# Antibody Fv variants against a Ligilactobacillus DUF3168 domain-containing protein

The target, a DUF3168 domain-containing protein from Ligilactobacillus (possibly one domain of it): MTPDQLIYDYLFELSLDAGYTTYDHLPLESENAPYPFVVIGAVQTIPTTTKNAVYGQITVNIDVWGNAESRFEVSKIMNDIFVQAMQPVRIQGYSIRLRIDRSDNQIIQDMSVPNTILNHGMLTLIFNIN

The starting Fv, with heavy (HC) and light (LC) chains each numbered sequentially: VH: QVQLQESGPGLVKPSETLSLTCTVSGFGGSIYSYHWVRQAPGKGLEWLGVIDLTESTDYNTPFTSRLTISVDTSKNQFSLKLSSVTAADTAVYYCARSNITYLAHWGQGTLVTVSS VL: EIVLTQSPDFQSVTPKEKVTITCRASQSILINLHWYQQKPDQSPKLLIKHATTLVSGIPSRFSGSGSGTDFTLTINSLEAEDAATYYCQQLYDQPVTFGQGTKLEIK

Modelled complex:
């Protein structure tokens, strides 16, 4: 399995294991996704100039969505995922380590749905794989 | 829902090779790893090693010269071979699957006695 | 290698009492500490994952706390079936290690 797919699988399982509703896509309104929920985004690989360029750095964007009343819960989910991602793991012989100095998070209000305020947590996780 | 079960001889002579097999109800997704852990009578748990479905292994330091863990995905099995056994290797041997960093699913364990 | 030291090694307890078991790691393992229960002649059973998260199907009288190096398993209102040996475990770094175990007996 490629390292980028492996990181994706890891983060998806991490979110499910924590007990969160988790999607690989932003659910359609018709799916009636229960708030709060987590979206594990597409994985991006950033080539490095080092001898480990085959593994490189892998960026994953994670979105946490909550309704207007869920700001604290969105913040908690963001922190839970970040803290668990900080622990080093080995999967399929790869050593996976979070770049804490290059990873970030933020929460904003989203008003793209008329007459509705949503809390949108955006988490960018950057991993070193070797 | 995964189920694991150890099998193999319950008695092994000193200096011979202890050989056990763990049958798994189904190998899971890419993140799972498969472990052997043992427990001598009246003692605590001792981790022996791990294998994943890419056949990548890691062994606890005291066992690196004697231990081989292998996997056969076509038979839904992974196996342990421990060479040159002594009475100190008498223990209940468990197989287990780790989900991320913890061993959520364990076999029932099988007692192996090393005796002449 | 990360050493996990449990306390106490043994405790005789009365039903309905609160029981506290500690596990100390030789270095910070963040929240990568898990608790198992092992009854006689049985395999270990996972109770608590990631220091504080109760596993589905485990009674709510069990709880976990701590992070870094100091961790605690608590059993509120002990029941007779809780007589067992309890282990902490980490896989923050290989090799996988367990605490030496804490045996609980009912008076």
């Amino acid at each position: 399995m490629t390292p980028d797919q492996l990181i994706y699988d890891y983060l998806f399982e991490l979110s499910l294991d924590a007990g969160y509703t988790t999607y690989d896509h932003l659910p359609l309104e018709s799916e009636n996704a229960p708030y709060p929920f987590v979206v594990i985004g597409a994985v991006q690989t950033i080539p490095t100039t080092t001898k480990n360029a085959v593994y490189g750095q892998i960026t994953v964007n994670i979105d946490v969505w909550g309704n207007a009343e869920s700001r604290f819960e969105v913040s908690k989910i963001m922190n839970d995922i970040f803290v668990q991602a900080m622990q080093p793991v080995r999967i399929q012989g790869y050593s996976i380590r979070l770049r804490i100095d290059r990873s970030d998070n933020q929460i904003i209000q989203d008003m793209s749905v008329p007459n509705t305020i949503l809390n949108h947590g955006m988490l960018t996780l950057i991993f070193n794989i070797n | 829902q995964v189920q694991l079960q150890e099998s193999g001889p319950g008695l092994v002579k000193p200096s011979e090779t202890l050989s056990l097999t763990c049958t798994v109800s189904g190998f899971g997704g890419s993140i799972y790893s498969y472990h052997w852990v043992r427990q001598a009578p009246g003692k605590g748990l001792e981790w022996l090693g791990v294998i994943d479905l890419t056949e990548s292994t890691d062994y606890n330091t005291p066992f690196t010269s004697r231990l081989t863990i292998s996997v056969d995905t076509s038979k839904n099995q992974f196996s342990l071979k421990l060479s040159s056994v002594t009475a100190a290797d008498t223990a209940v041997y468990y197989c287990a699957r780790s989900n991320i960093t913890y061993l959520a699913h364990w076999g029932q364990g099988t007692l192996v006695t090393v005796s002449s | 290698e990360i050493v996990l030291t449990q306390s106490p090694d043994f405790q005789s307890v009365t039903p309905k009492e609160k029981v506290t078991i500690t596990c100390r790691a030789s270095q910070s393992i963040l929240i990568n500490l898990h608790w198992y229960q092992q009854k006689p002649d049985q395999s270990p059973k996972l109770l608590i994952k990631h220091a504080t998260t109760l596993v589905s199907g485990i009674p709510s009288r069990f709880s976990g706390s701590g992070s870094g190096t100091d961790f605690t398993l608590t059993i509120n209102s002990l029941e007779a079936e809780d007589a067992a040996t309890y282990y902490c475990q980490q896989l923050y770094d290989q090799p996988v290690t367990f605490g030496q175990g804490t045996k609980l007996e009912i008076k």

All structures and binding effects here are computed rather than measured, so they may be mistaken.

## 1. What do HC Tyr32Arg, HC Ile100Arg and LC Asn32Thr do together?

The mutant ranks far lower than the starting design, which remains the baseline. Originally, HC Tyr32 (CDR-H1) grazes target Glu13, HC Ile100 (CDR-H3) rests on target Tyr10, and LC Asn32 (CDR-L1) hydrogen-bonds to target Gln87. The mutant cannot be placed reliably, so its contacts are unknown and no single swap can be blamed.

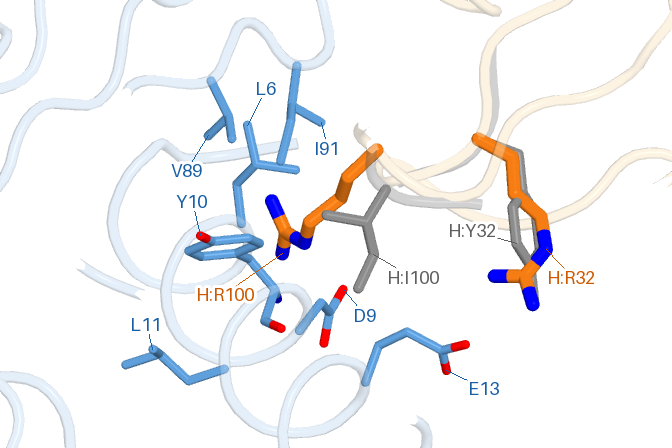
HC Ile100Arg and Tyr32Arg are overlaid on the baseline's pose near target Tyr10 and Glu13, with old side chains gray, new ones orange and target residues blue. Only one of the repeated predictions is pictured each time, with dashes for its possible hydrogen bonds; the text follows the consensus of the predictions, so the two can differ.

## 2. How does HC Ile100Leu fare alone?

Predicted affinity falls. Leucine matches isoleucine in size but branches farther from the backbone, which might alter the fit against target Tyr10 in this baseline. There is no dependable structure to confirm that.

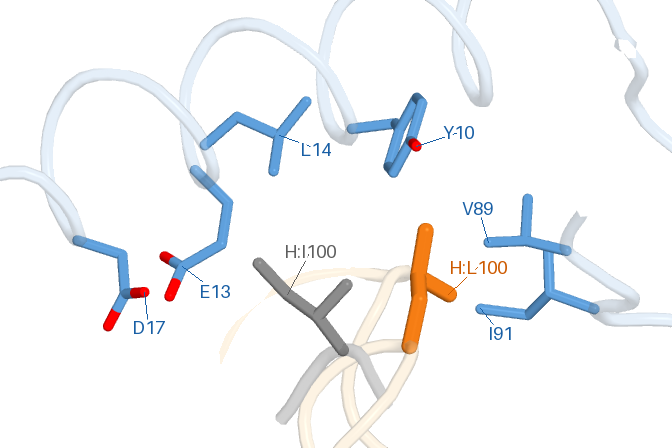
HC Ile100Leu is shown beside target Tyr10, Glu13 and Leu14.

## 3. What about HC Ile100Met with LC Lys49Arg and Tyr92Val?

By the model, this mutant is much less likely to bind. In the baseline, HC Ile100 meets target Tyr10, framework residue LC Lys49 hydrogen-bonds to the backbone of target Asp17, and LC Tyr92 (CDR-L3) lies against target Pro88. The mutant's placement is too uncertain to show which contact suffers.

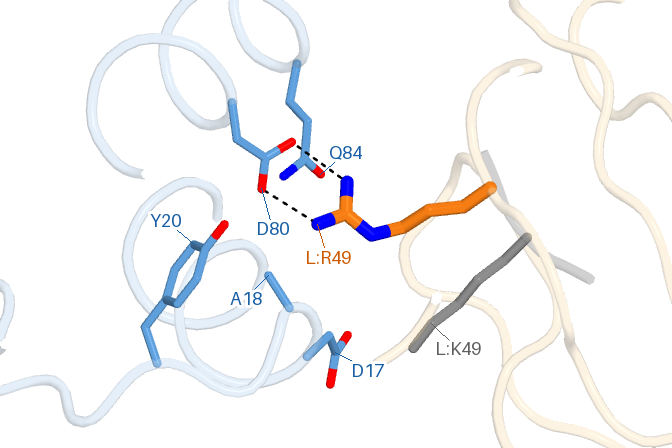
LC Lys49Arg appears near target Asp17 and Gln84.

## 4. What follows from HC Ile31Leu, HC Tyr102Ile and LC Gln94Thr?

The combination is expected to hurt badly. HC Ile31 (CDR-H1) normally sits against Asp9, Tyr10 and Glu13 on a target helix, HC Tyr102 (CDR-H3) hydrogen-bonds to target Asp17, and LC Gln94 (CDR-L3) has no lasting contact. Losing the tyrosine's hydroxyl may contribute, though no trustworthy pose emerges.

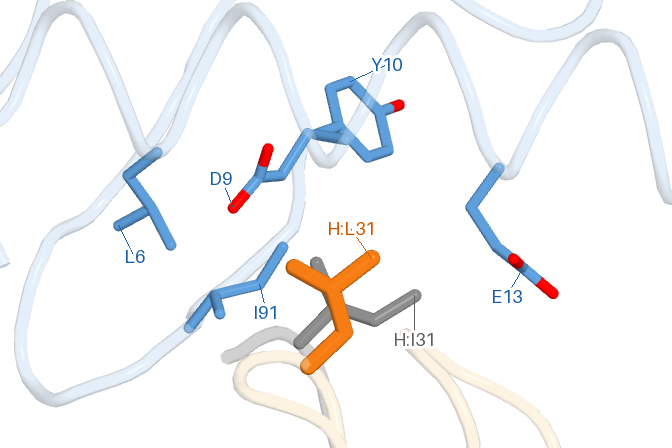
HC Ile31Leu is drawn with target Asp9, Tyr10 and Glu13.

## 5. What does HC Tyr102Val do by itself?

It ranks lower, and its position on the target is unresolved. Valine, like isoleucine, has no side-chain donor for the carboxylate of target Asp17, which suggests that tyrosine's reach and hydroxyl are useful here.

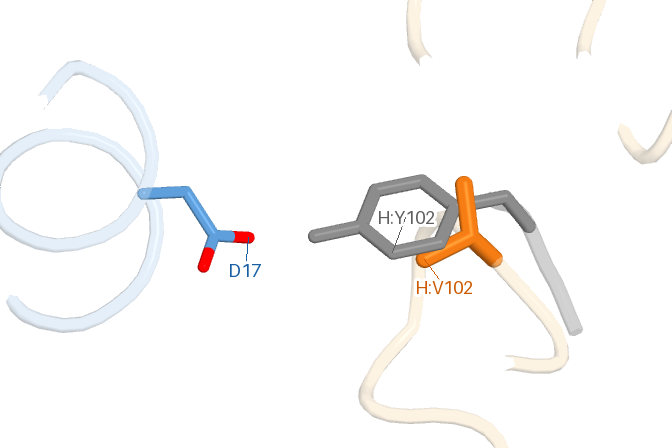
HC Tyr102Val is shown with target Asp17.

## 6. How does LC Leu91Asn, in CDR-L3, compare?

Predicted affinity rises, and this mutant becomes the baseline. Neither side chain touches the target consistently. Nearby, LC Asn32 trades its side-chain hydrogen bond and packing with target Gln87 for a backbone hydrogen bond. The effect may be indirect, as the contacts do not readily explain it.

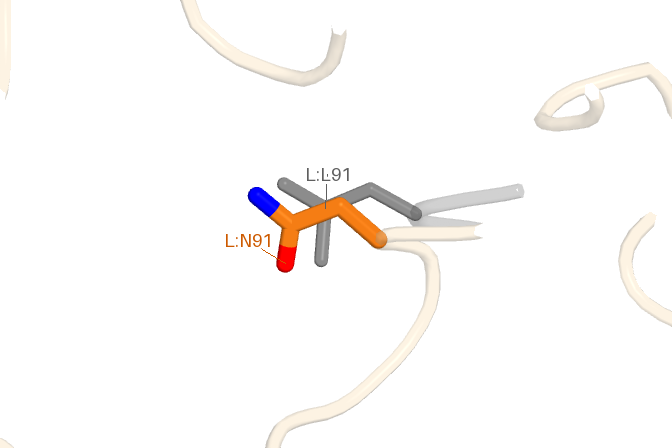
LC Leu91Asn is shown with no target residue close enough to draw.

## 7. What happens with HC Ser56Asp and LC Leu30Gly?

Predicted affinity falls sharply. In CDR-H2, HC Ser56 only skims target Gly93, whereas aspartate forms a salt bridge with target Arg90. In CDR-L1, however, glycine gives up leucine's packing against target Met86 and Gln87, and LC Asn32 loses its backbone bond to that glutamine. These losses plausibly outweigh the new charge pair.

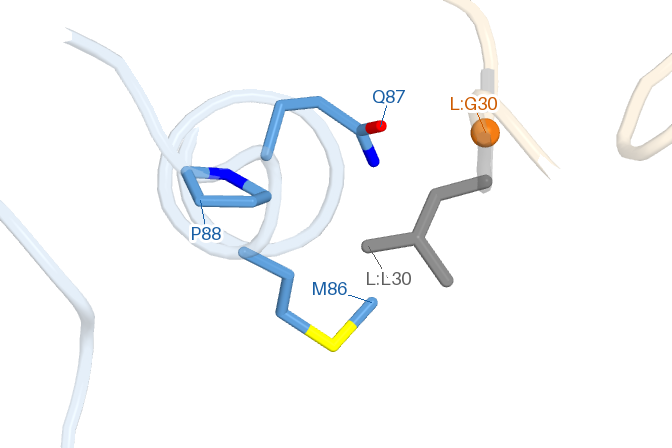
LC Leu30Gly appears beside target Met86, Gln87 and Pro88.

## 8. Where do LC Leu30Ile and Ile31Arg leave the design?

It ranks higher, and both swaps carry forward. LC Ile30 adds target Val83 to leucine's contacts with Met86 and Gln87. LC Arg31 exchanges packing against target Val83, Gln84 and Gln87 for a salt bridge with Asp80. Hydrogen bonds also appear from HC Asn99, LC Asn32 and LC His50 to target Glu13, Gln87 and Asp17, respectively. Neither swap can be credited alone.

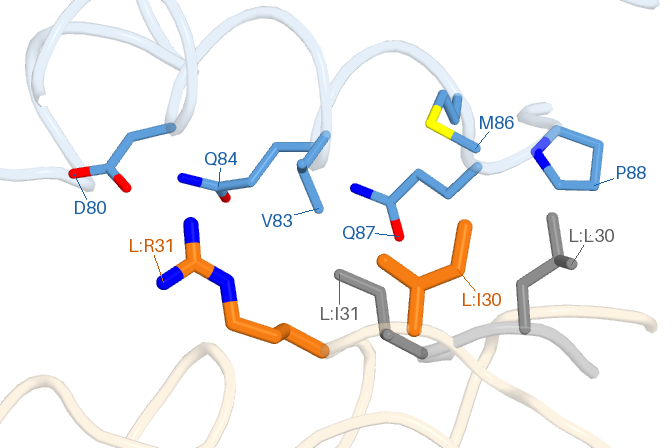
LC Leu30Ile and Ile31Arg are drawn near target Asp80, Val83, Met86 and Gln87.

## 9. What comes of HC Ser98Gln, HC Ile100Leu and LC Arg31Ile?

Together they are expected to help, and all three enter the baseline. HC Leu100 keeps target Tyr10 and Glu13 but shifts from strand residues Val89 and Ile91 to helix residues Leu14 and Asp17, while HC Ile31 picks up target Tyr10 and Ile91. HC position 98 (CDR-H3) has no stable contact before or after.

LC Ile31 regains its earlier packing in place of the salt bridge, LC Ile30 leaves target Gln87, and LC His50 leaves target Asp17. Since HC Ile100Leu ranks lower alone in mutant 2, either its effect depends on its surroundings or the other swaps offset it.

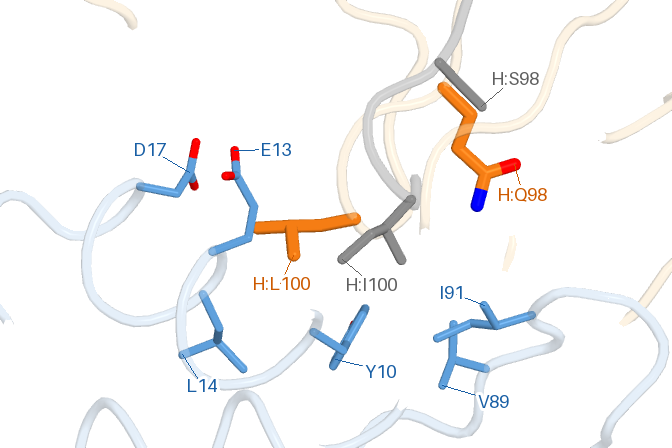
HC Ile100Leu and Ser98Gln are shown with target Tyr10, Glu13, Leu14 and Asp17.

## 10. What is the effect of LC Asn32Tyr?

The model makes binding much less likely. Asparagine's hydrogen bond to target Gln87 gives way to tyrosine's bonds to the backbone of Val83 and Gln87. HC Thr101 and LC Asn91 gain bonds to that glutamine, but HC Tyr102 stops packing against target Asp17. The new bonds apparently cannot replace the fit of the small amide.

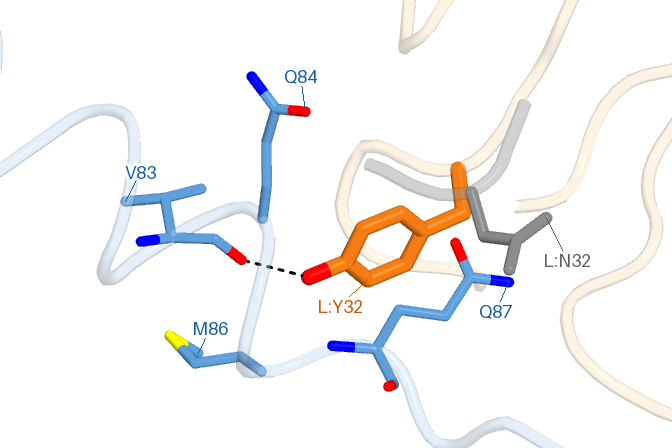
LC Asn32Tyr appears beside target Val83, Gln84 and Gln87.

## 11. How does HC Leu100Phe rank?

It ranks far lower. The ring touches the same target residues as leucine: Tyr10, Glu13, Leu14 and Asp17. Yet HC Tyr102 and LC His50 lose their packing against target Asp17 and Gln84, respectively, so the extra bulk may push neighboring contacts apart.

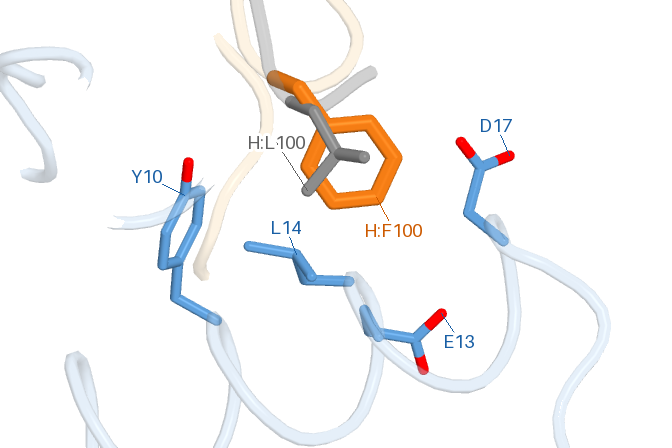
HC Leu100Phe is drawn with target Tyr10, Glu13, Leu14 and Asp17.

## 12. What do HC Tyr32His and LC Tyr92Phe change?

Predicted affinity is about the same, and the baseline stays. Histidine gives up only a marginal touch on target Glu13. Phenylalanine lies against target Pro88 as tyrosine does, suggesting that the ring matters more than its hydroxyl.

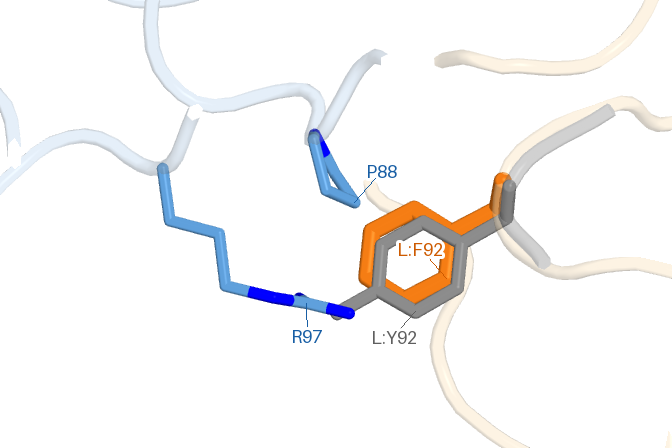
LC Tyr92Phe is shown near target Pro88 and Arg97.

## 13. What about LC Gln94Tyr?

The mutant ranks roughly level with the baseline and is not kept. Tyrosine settles against target Arg90, which glutamine hardly reaches, but this added contact brings no evident predicted benefit.

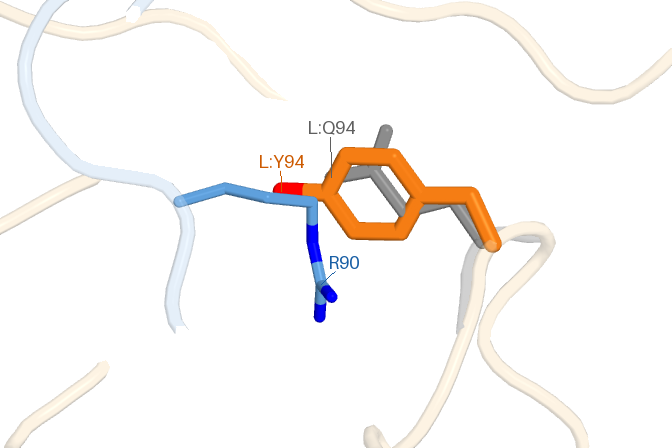
LC Gln94Tyr appears next to target Arg90.

## 14. How do HC Ile31Tyr, Ser56Leu and Leu100Trp fare together?

They are expected to hurt greatly. HC Tyr31 loses isoleucine's contacts with target Tyr10 and Ile91, HC Trp100 retains only target Tyr10 and Leu14, and HC Leu56 stays as peripheral as serine. HC Ser30 also loses its bond to target Asp9, while HC Tyr102 and LC Ile30 lose packing. The two large rings may fit poorly along the helix, though neither is tested alone.

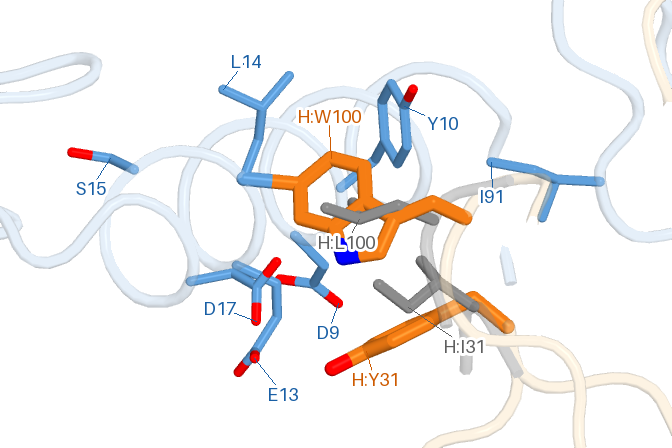
HC Leu100Trp and Ile31Tyr are drawn near target Asp9, Tyr10, Glu13 and Leu14.

## 15. What does HC Leu100Asn do?

Predicted affinity drops steeply. Asparagine is close to leucine in size but polar, and makes only glancing contacts, including those with target Tyr10 and Leu14. HC Ser30 loses its bond to target Asp9, and HC Tyr102 its packing against target Asp17. This patch seems to favor a nonpolar partner.

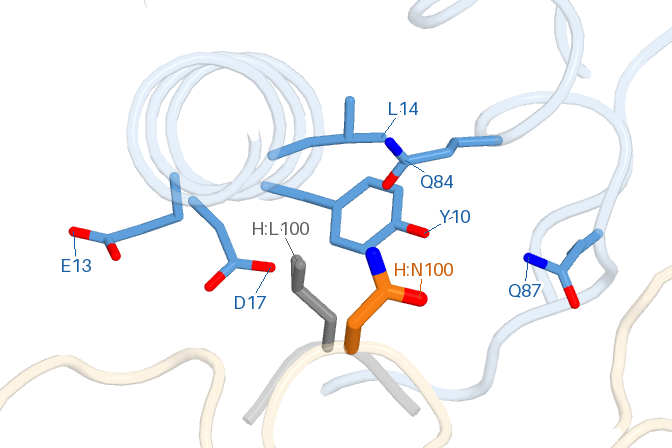
HC Leu100Asn is shown with target Tyr10, Leu14, Gln84 and Gln87.

## 16. What results from HC Ser30Tyr and LC Tyr92Ile?

This mutant is less likely to bind, by the model. In CDR-H1, tyrosine touches target Met1 and Gln92 but lacks serine's hydrogen bonds to Asp9 and Gln92. LC Ile92 still meets target Pro88, while HC Ile31 slips off target Ile91. The missing bonds are a plausible cause, but the swaps are not separated.

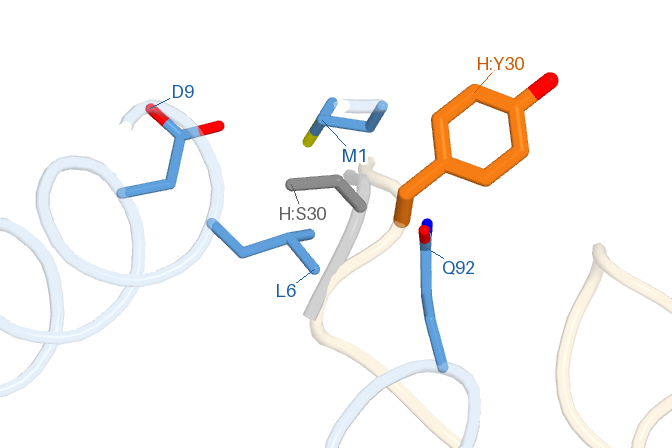
HC Ser30Tyr appears beside target Met1, Asp9 and Gln92.

## 17. How does LC Asn32Leu compare?

It ranks much lower, leaving the baseline unchanged. Leucine contacts target Gln87 and Pro88 but cannot make asparagine's hydrogen bond to Gln87. HC Ser30, Asp52 and Asp58 also lose polar links to target Asp9, Gln92 and Arg90, respectively, suggesting a disturbance across the interface.

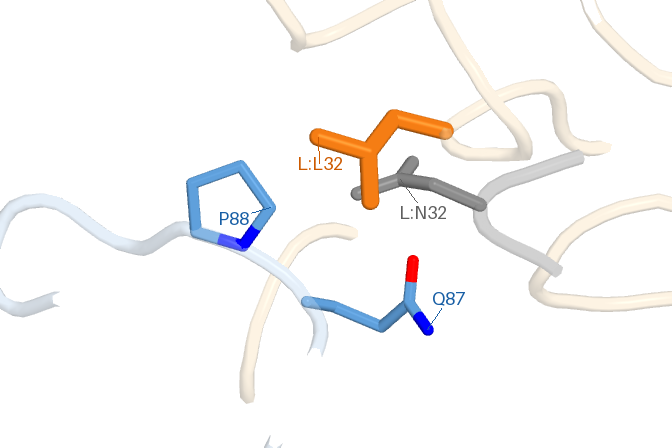
LC Asn32Leu is drawn with target Gln87 and Pro88.

## What does this target want from a binder?

Mutant 9 is the best overall and ranks far higher than the start, from which it differs by HC Ser98Gln, HC Ile100Leu, LC Leu30Ile and LC Leu91Asn.

Its sequence: VH: QVQLQESGPGLVKPSETLSLTCTVSGFGGSIYSYHWVRQAPGKGLEWLGVIDLTESTDYNTPFTSRLTISVDTSKNQFSLKLSSVTAADTAVYYCARQNLTYLAHWGQGTLVTVSS VL: EIVLTQSPDFQSVTPKEKVTITCRASQSIIINLHWYQQKPDQSPKLLIKHATTLVSGIPSRFSGSGSGTDFTLTINSLEAEDAATYYCQQNYDQPVTFGQGTKLEIK

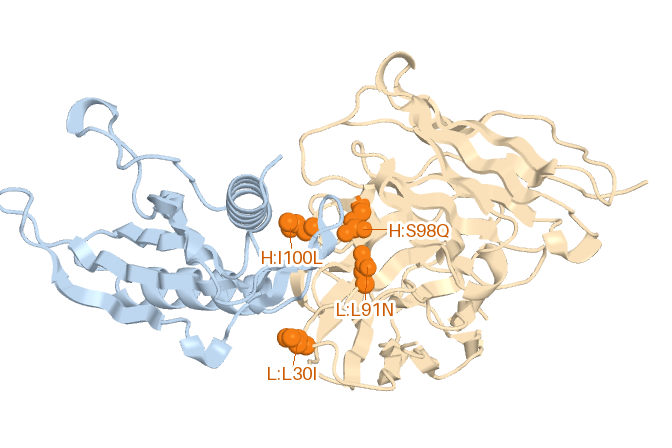
The whole final complex shows the target in pale blue, the binder in pale orange and side chains that differ from the start as orange spheres.

The predictions favor medium-sized aliphatic side chains at HC positions 31 and 100, against the target helix around Tyr10. They favor similar residues at LC positions 30 and 31, over the target's Val83 to Gln87 stretch, although arginine is also accommodated at LC position 31. Either tyrosine or phenylalanine at LC position 92 suits target Pro88.

Polar partners complete the modelled interface: a small hydroxyl at HC Ser30 for target Asp9, a compact amide at LC Asn32 for target Gln87, and HC Tyr102 and LC Lys49 for target Asp17. LC His50, HC Asp52 and HC Asp58 pair with target Gln84, Gln92 and Arg90, respectively, but are never varied.

The predictions disfavor aromatic or polar residues at HC position 100, tyrosine or leucine at LC position 32, aliphatic replacements for HC Tyr102, and probably glycine at LC position 30. Overall, they favor snug packing that preserves these polar links over added bulk.